The target is an Asp23/Gls24 family envelope stress response protein from Streptosporangiaceae.

Target sequence: MPAKTPAHEIADRVRQCPDVEGLSGGPFGVVATYLPGETVPGVAIRDDEVEISIVAKAGRPLPEIAGEVREAIKELTGGRAVNIHIGGLK

Starting minibinder sequence: SEEVEAILRALNEIEKGIEEYGPDDPELRRLLREVRELKRRLRRLLRNGSEDFEELKRKFERLFKQARYYLKRLYRQNPYYYYYNYYNQ

The two are predicted to dock like this:
């Protein structure tokens, strides 16, 4: 297989965060990367920003969870702003 | 082609979202009609090549941006949707 795409690499880092239950494309599936043959839900890399959409585990303050996700991926974003959507709790 | 199929997957998700979250909203109903028409044209392209893919791709990009706009509006109205912005420099 070719090397991982940036979207896959970011998704893998986000999934490793302990308070992230999962990645989700959101209500319209627009926070996602649609690739030939596959979809990376919850990660979208735009010209000027990276959008992440997660379902978080209940129990910790959401700003702390968002901050940990941002820190986990910040070297992968190419200087782009990072926008983190938390659309659900489990 | 796999690229056309990827666009169709995205359009399917947009369609599902409109049907679930805004079936009675006039702006979303208009978007839904455009999504359905684009899906038909992409399927025609797959069957017999009778459509201009670059034109359809441009229409998709426009519709996708519109769907993103409505998603952001929905998130602001939902008490369980939280949004955090970080500027990386």
């Amino acid at each position: 297989m070719p090397a991982k795409t940036p979207a896959h690499e970011i998704a893998d880092r986000v999934r490793q965060c302990p308070d992230v239950e999962g990645l989700s494309g959101g209500p319209f599936g627009v926070v996602a990367t649609y690739l030939p043959g596959e979809t990376v839900p919850g990660v979208a890399i735009r010209d000027d920003e990276v959008e992440i959409s997660i379902v978080a585990k209940a129990g910790r303050p959401l700003p702390e969870i968002a901050g940990e996700v941002r820190e986990a991926i910040k070297e992968l974003t190419g200087g782009r702003a990072v926008n983190i959507h938390i659309g659900g709790l489990k | 082609s796999e690229e056309v199929e990827a666009i169709l997957r995205a359009l399917n998700e947009i369609e599902k979202g409109i049907e679930e979250y805004g079936p009675d909203d006039p702006e979303l109903r208009r978007l839904l009609r455009e999504v359905r028409e684009l899906k038909r044209r992409l399927r025609r392209l797959l069957r017999n090549g009778s459509e201009d893919f670059e034109e359809l791709k441009r229409k998709f990009e426009r519709l996708f941006k519109q769907a993103r706009y409505y998603l952001k509006r929905l998130y602001r109205q939902n008490p369980y949707y939280y949004y955090y912005n970080y500027y990386n420099q």

All structures and binding effects described here are computed predictions rather than measurements.

## Trial 1: I18W/Y21H

Each trial modifies the template, the best design so far, which at first is the starting sequence. I18W/Y21H changes the binder's first helix, where I18 rests on target F28 and Y21 on target P27.

The variant ranks worse and is dropped. It has no reliable bound structure, so contacts cannot explain why.

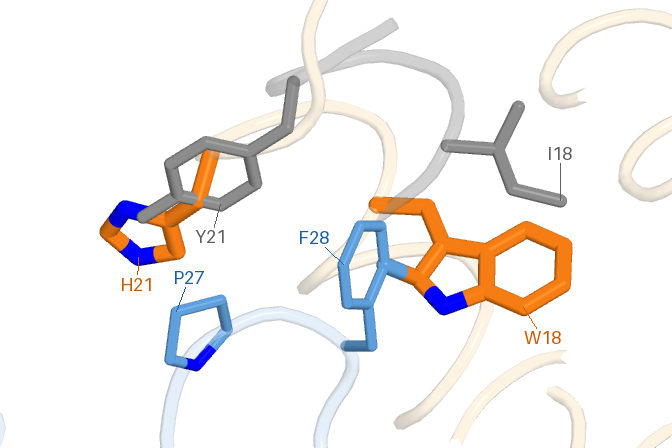
Binder replacements I18W/Y21H beside target P27 and F28, with old side chains in gray, new ones in orange and target residues in blue. Here and below, any dashes link polar atoms that lie close in one sampled model; the description keeps to bonds found in a majority of the models.

## Trial 2: R68F/Y81E

Binder R68, in helix 3, lies against target V30 and the like-charged R46, and forms salt bridges with target E49 and E51. Binder Y81, in a loop, touches target G87.

With R68F/Y81E the modelled interaction gets weaker, and no dependable complex emerges. Phenylalanine cannot form salt bridges, a plausible cost, although Y81E may also contribute.

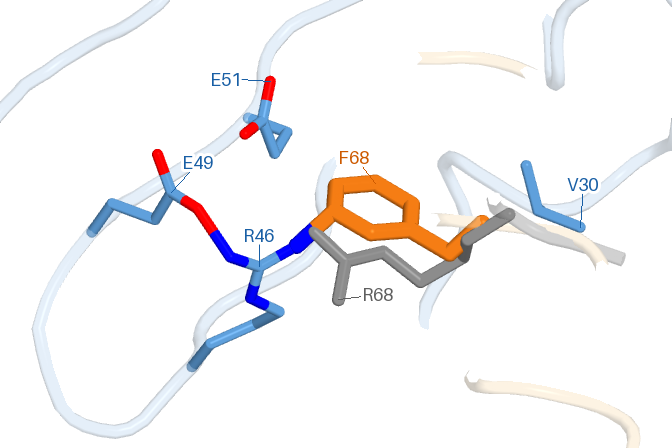
Binder R68F with target V30, R46, E49 and E51.

## Trial 3: G17F/Y82V

G17 in binder helix 1 only grazes target P27 and F28. Y82, in the binder's strand, covers target L62 and pairs its backbone with target I86.

G17F/Y82V is a far poorer predicted binder, and its placement is uncertain. Added bulk at position 17 or reduced reach at 82 could be responsible.

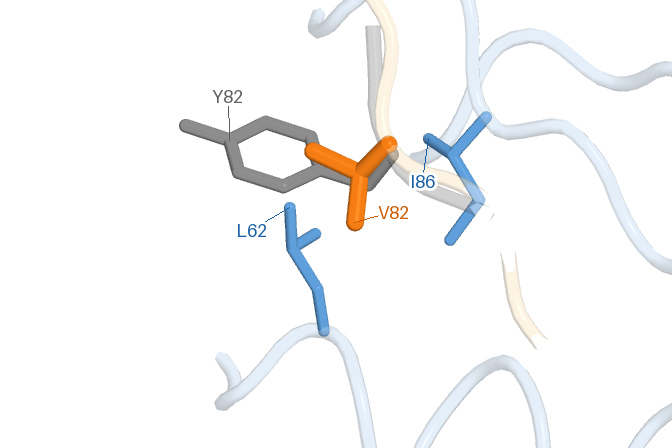
Binder Y82V with target L62 and I86.

## Trial 4: Y80D/Y86D

These replacements put aspartates in the loops flanking the binder's strand. Y80 brushes target I86, G87 and G88. Y86 leans on target A66, R70 and I84 and hydrogen-bonds to the backbone at target G67 and V82.

The design ranks better and becomes the template. Binder D86 forms a salt bridge with target R70, contacts target A81 and V82, and keeps the backbone pairing, while D80 makes little contact. Binder Y82 spreads onto target P63, A66 and I86 as Y84 leaves target L62 and P63. The new charge pair is a likely benefit, but neither replacement is tested alone.

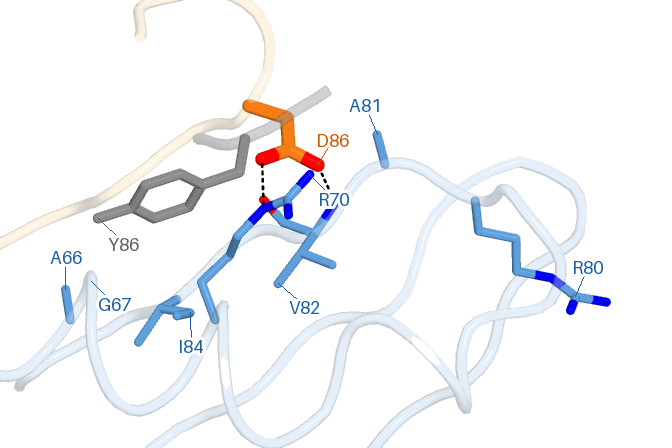
Binder Y86D among target A66, R70, A81, V82 and I84.

## Trial 5: I18K/F64L

Binder I18 touches target F28, while F64 in binder helix 3 sits against target V30 and Y34.

By the model, I18K/F64L is much less likely to bind. No trustworthy complex is available, but placing a charge beside one nonpolar surface and removing a ring from another could each be costly.

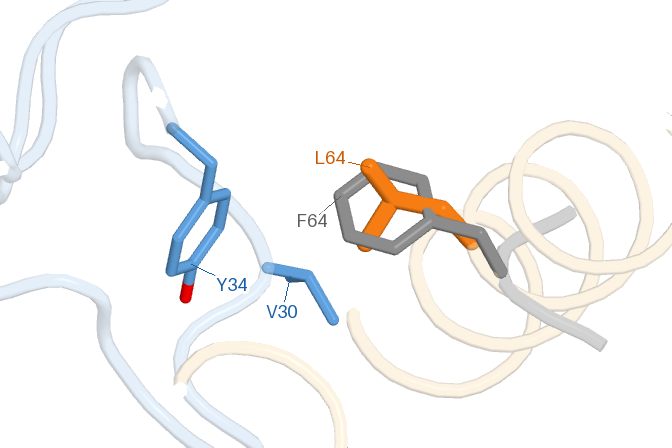
Binder F64L with target V30 and Y34.

## Trial 6: E2N/A10R/G17L

All three replacements fall in binder helix 1. E2 meets target P36, A10 lies against target Y34, and G17 skims target P27 and F28.

The result ranks far worse, with no well-defined binding mode. Small residues let a helix approach a surface closely, so crowding at position 10 or 17 is a reasonable guess.

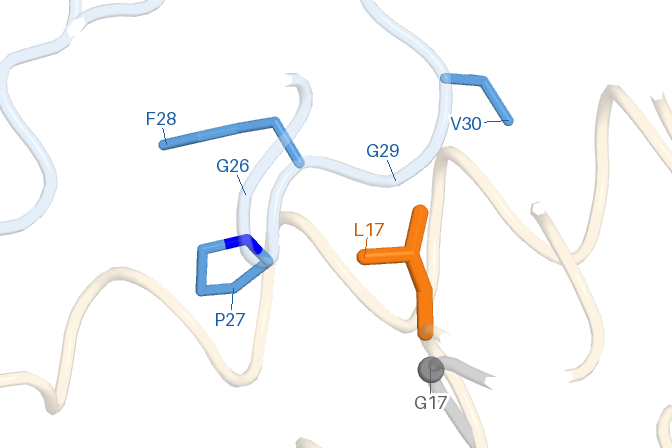
Binder G17L beside the target loop from G26 to V30.

## Trial 7: L71E/Y84H

L71 in binder helix 3 contacts target P27, F28 and V30. On the binder's strand, Y84 touches target A66, R70 and I84 and pairs with the I84 backbone.

The modelled interaction gets much stronger, and L71E/Y84H is carried forward. E71 keeps the same neighbors, which a glutamate can touch through its methylene groups. H84 retains target A66 and the backbone pairing, and binder D86 gains packing against target R70 and a backbone hydrogen bond to target N83. These modest shifts do not readily explain so large a gain.

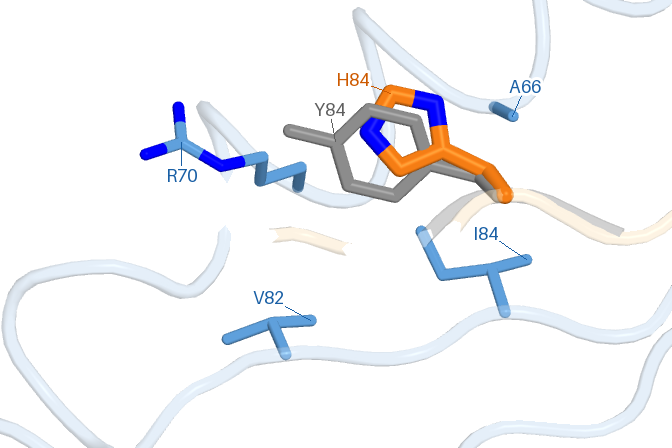
Binder Y84H with target A66, R70, V82 and I84.

## Trial 8: I18V/E20R/L28Q

In the new template, binder I18 only brushes target F28, and E20 has no lasting target contact. L28, in binder helix 2, rests against target F28.

This combination is a far poorer predicted binder. V18 does reach target F28, but Q28 loses it and R20 stays unengaged. Binder K72 takes over the salt bridge to target E51 from R68, and binder Y81 leaves target H85. Losing the nonpolar leucine may unsettle the fit.

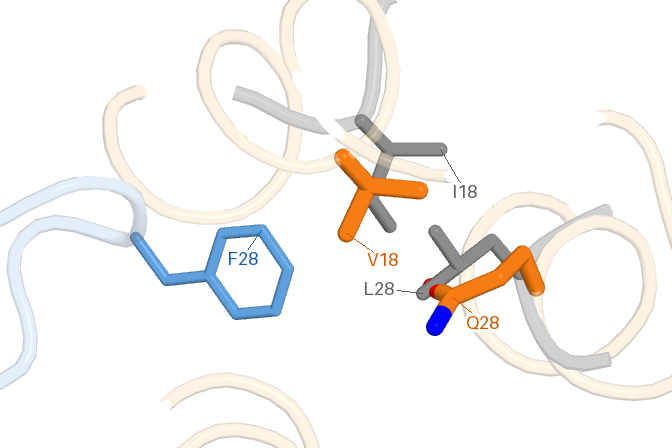
Binder I18V/L28Q around target F28.

## Trial 9: I14Q/D86M

I14 in binder helix 1 lightly touches target F28. Binder D86 holds the salt bridge to target R70 and also contacts target A81, V82 and N83.

I14Q/D86M ranks worse. Q14 remains marginal, while M86 lies on target A66, R70 and I84, much as the original tyrosine did. This suggests that nonpolar contact does not repay the lost charge pair.

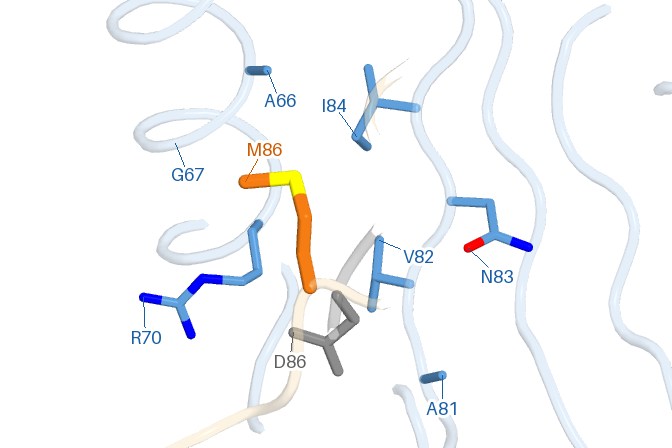
Binder D86M among target A66, R70, A81, V82, N83 and I84.

## Trial 10: E13W/N78H

E13 in binder helix 1 skirts target P27, F28, G29 and Y34, and the binder's loop residue N78 just reaches target G87.

Predicted binding is essentially unchanged, so the template stays. W13 covers target G25, F28, G29 and Y34 and hydrogen-bonds to the target G26 backbone, and H78 meets target L89. Extra contact need not improve a design.

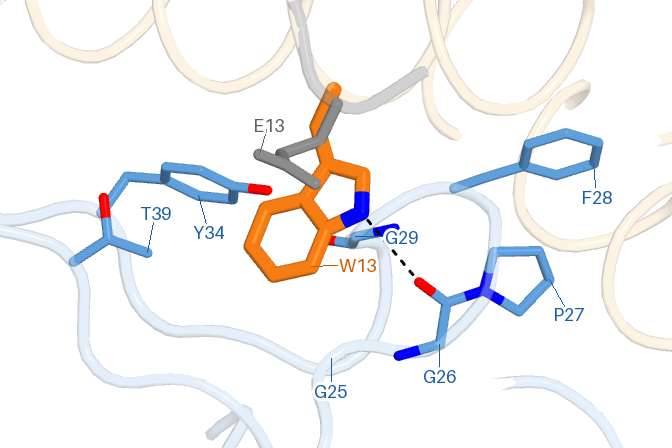
Binder E13W near target G25, G26, F28, G29 and Y34.

## Trial 11: E71Y/H84Y

Tyrosines replace binder E71, which touches target P27, F28 and V30, and binder H84, which touches target A66 and pairs with target I84.

The modelled interaction gets much weaker. Y71 adds target V31 and H85 to its contacts, Y84 regains packing with target R70 and I84, and binder D86 loses what it gained in trial 7. A large ring may suit position 71 poorly, though this trial cannot separate the replacements.

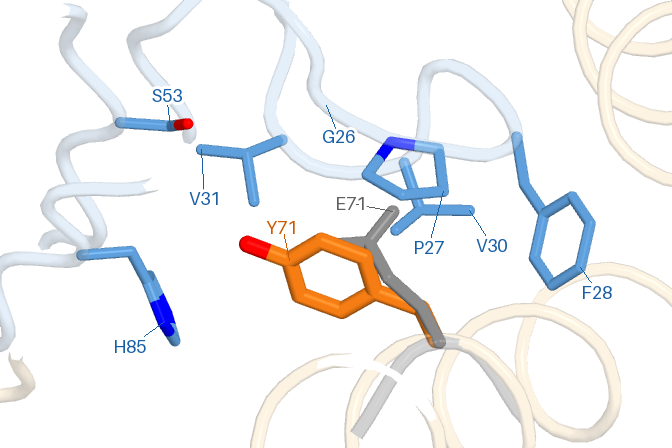
Binder E71Y with target P27, F28, V30, V31 and H85.

## Trial 12: E19L/E20R/H84Y

E19 and E20 in binder helix 1 make no persistent target contact. Binder H84 sits on target A66, its backbone paired with target I84.

The variant ranks about the same and is not kept. L19 and R20 stay off the target, while Y84 spans target L62, P63, A66 and I86. Since H84Y is tolerated here, E71Y becomes the likelier cause of the loss in trial 11.

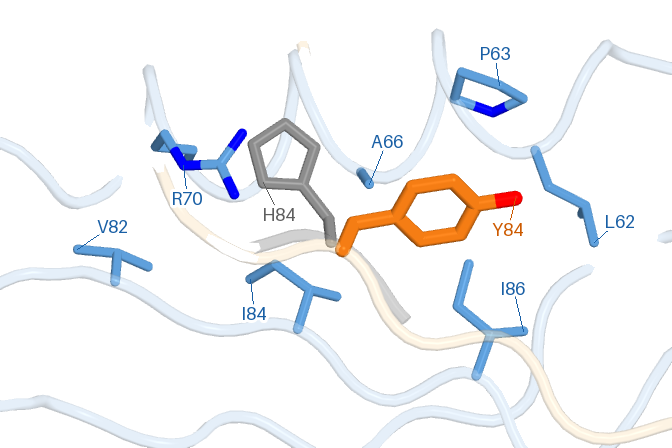
Binder H84Y among target L62, P63, A66, R70, I84 and I86.

## Trial 13: F64I/Y82W

Binder F64 lies against target V30 and Y34. Binder Y82 covers target L62, P63 and I86 and pairs with the I86 backbone.

F64I/Y82W is far less likely to bind, by the model. I64 loses target Y34 and only grazes V30 and R46, whereas W82 keeps the tyrosine's contacts and adds target A66. As in trial 5, suspicion falls on the missing ring at position 64.

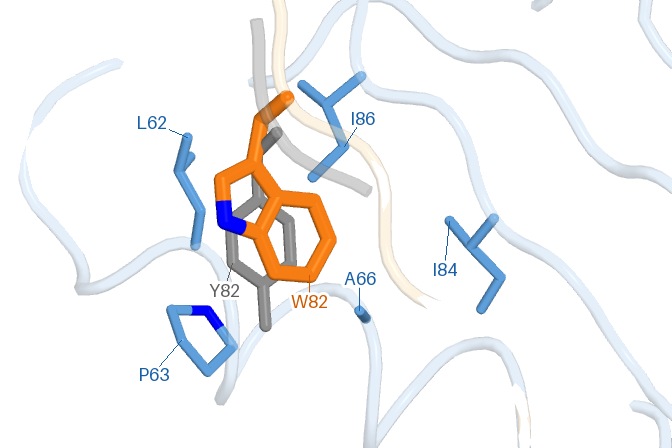
Binder Y82W with target L62, P63, A66, I84 and I86.

## Trial 14: I14L/Y21F

Both replacements in binder helix 1 are conservative. I14 is in faint contact with target F28, and Y21 rests on target P27.

The pair gives a poorer predicted binder. L14 now settles against target F28 and F21 still meets target P27, so the contacts leave the decline unexplained.

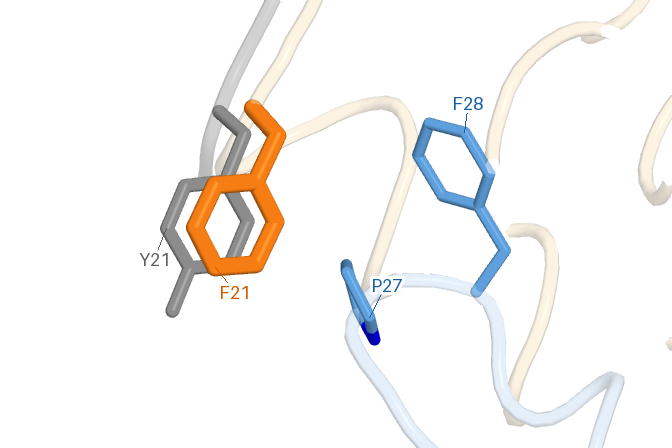
Binder Y21F beside target P27 and F28.

## Trial 15: E2K/L31F/H84Y

Binder E2 touches target P36, and L31 in binder helix 2 has no stable target contact. Binder H84 meets target A66 and pairs with target I84.

The modelled interaction gets stronger, and all three replacements enter the template. K2 still touches target P36, F31 stays off the target, and Y84 contacts target A66, R70 and I84. Binder L74 gains target F28 as binder L28 loses it. The charge reversal or altered packing within the binder may help, but no single replacement can take the credit.

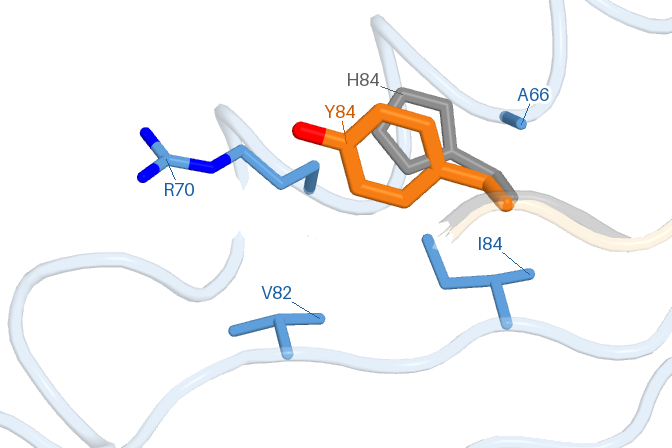
Binder H84Y with target A66, R70, V82 and I84.

## Trial 16: L74A/Y81W

L74 in binder helix 3 now contacts target P27 and F28. Binder Y81 lies against target H85 and hydrogen-bonds to it.

L74A/Y81W ranks worse. A74 hardly reaches target F28, and W81 trades target H85 for P27 and G87, bonding to the G87 backbone. Thinner cover of the target loop or the lost histidine contact could account for this.

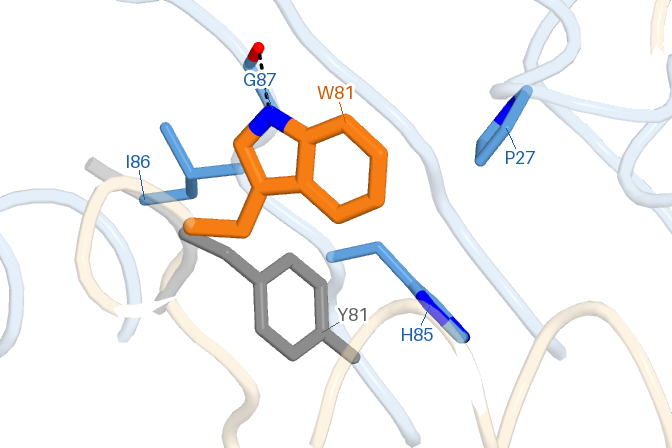
Binder Y81W with target P27, H85, I86 and G87.

## Trial 17: L74F/D86W

Aromatic residues replace binder L74, against target P27 and F28, and binder D86, which forms the salt bridge to target R70 and touches target A81 and V82.

By the model, binding becomes less likely. F74 keeps the same partners, and W86 spreads over target A66, G67, R70, V82 and I84 with no salt bridge. As with methionine, size seems a poor substitute for charge here.

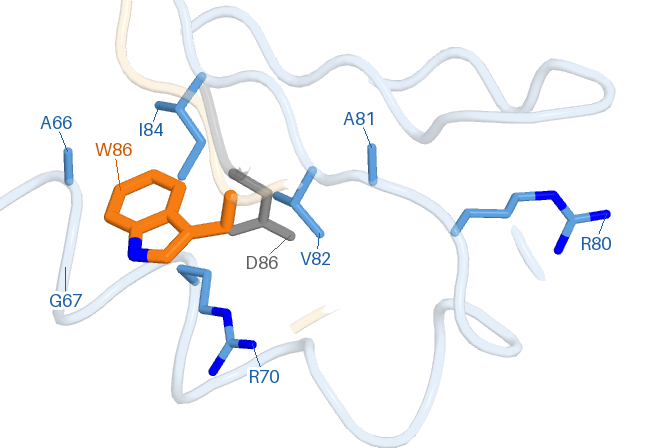
Binder D86W among target A66, G67, R70, A81, V82 and I84.

## Trial 18: R68E/N85T

Binder R68 forms salt bridges with target E49 and E51 while touching target V30 and R46. N85, on the binder's strand, grazes target V82 and N83.

The modelled interaction gets weaker. E68 forms a salt bridge with target R46 but gives up the glutamates, T85 remains peripheral, and binder Y81 loses target H85. Together with trial 2, this suggests that the mixed-charge patch prefers a positive partner.

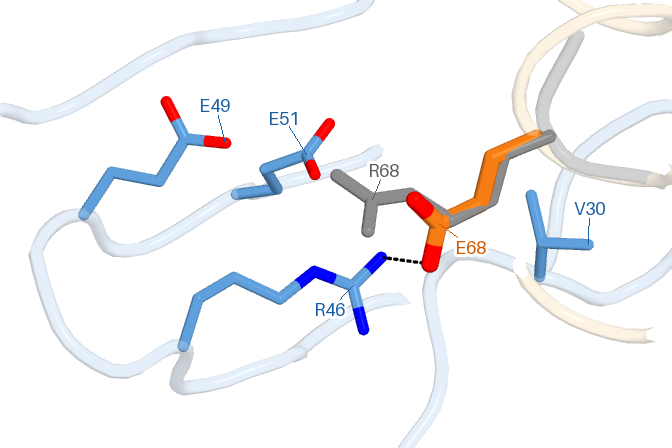
Binder R68E with target V30, R46, E49 and E51.

## Trial 19: F64H/E71A/Y87P

Binder F64 contacts target V30 and Y34, and E71 contacts target P27, F28 and V30. Y87, in the binder's tail, touches target A81.

The design ranks about level with the template, which is retained. H64 keeps only target V30, A71 only target P27, and P87 disengages. The contacts do not explain why these losses cost so little. Histidine may preserve a useful flat ring at 64, and avoiding a bulky hydrophobic residue at 71 may matter more than charge.

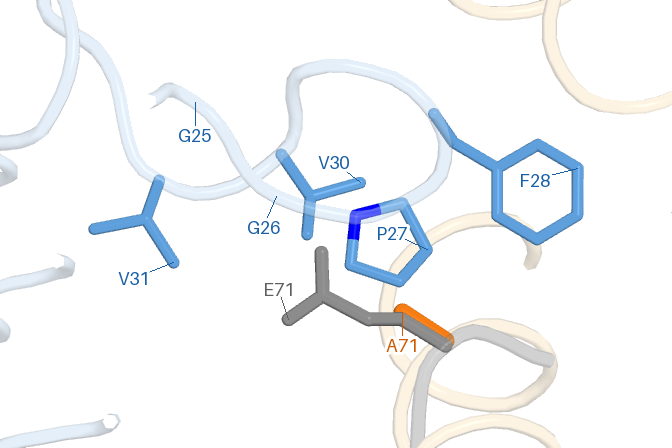
Binder E71A beside target P27, F28 and V30.

## The final design

The best design is the template from trial 15, a far better predicted binder than the start. It carries E2K/L31F/L71E/Y80D/Y86D, with position 84 back to tyrosine, and its interface is modelled with confidence.

Final sequence: SKEVEAILRALNEIEKGIEEYGPDDPELRRFLREVRELKRRLRRLLRNGSEDFEELKRKFERLFKQARYYEKRLYRQNPDYYYYNDYNQ

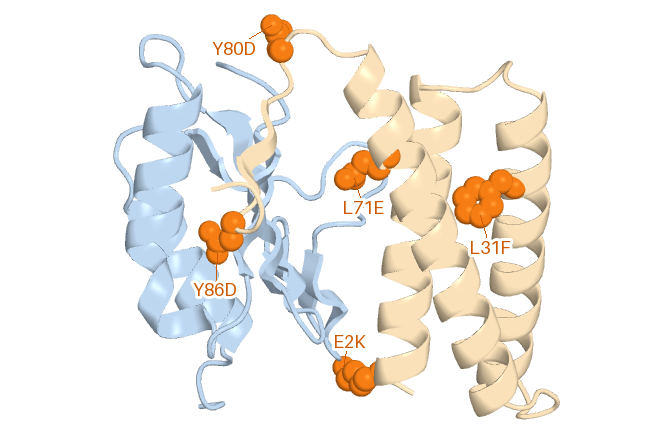
The final complex, with the target in pale blue, the binder in pale orange and side chains that differ from the start as orange spheres.

## What this target wants

The predictions favor a binder strand that pairs with target V82, I84 and I86. Binder Y82 and Y84 cover the adjoining target helix from L62 to R70, while Y81 and Y83 engage target H85 and N83. At binder position 86, designs with an aspartate facing target R70 rank above those with tyrosine, methionine or tryptophan.

On the binder's helices, the predictions favor a ring at 64 against target V30 and Y34, and arginine at 68 for target E49 and E51. Binder I18, Y21, Y70 and L74 give nonpolar cover to target P27 and F28, yet position 71 does better with glutamate, and perhaps alanine, than with leucine or tyrosine. Binder A6, R9 and A10 line target Y34, with R9 also hydrogen-bonding to the target backbone.

The modelled results argue against bulk at binder positions 10 and 17, aliphatic residues at 64, and removing the charges at 68 and 86. Because every trial combines replacements, these preferences remain inferences.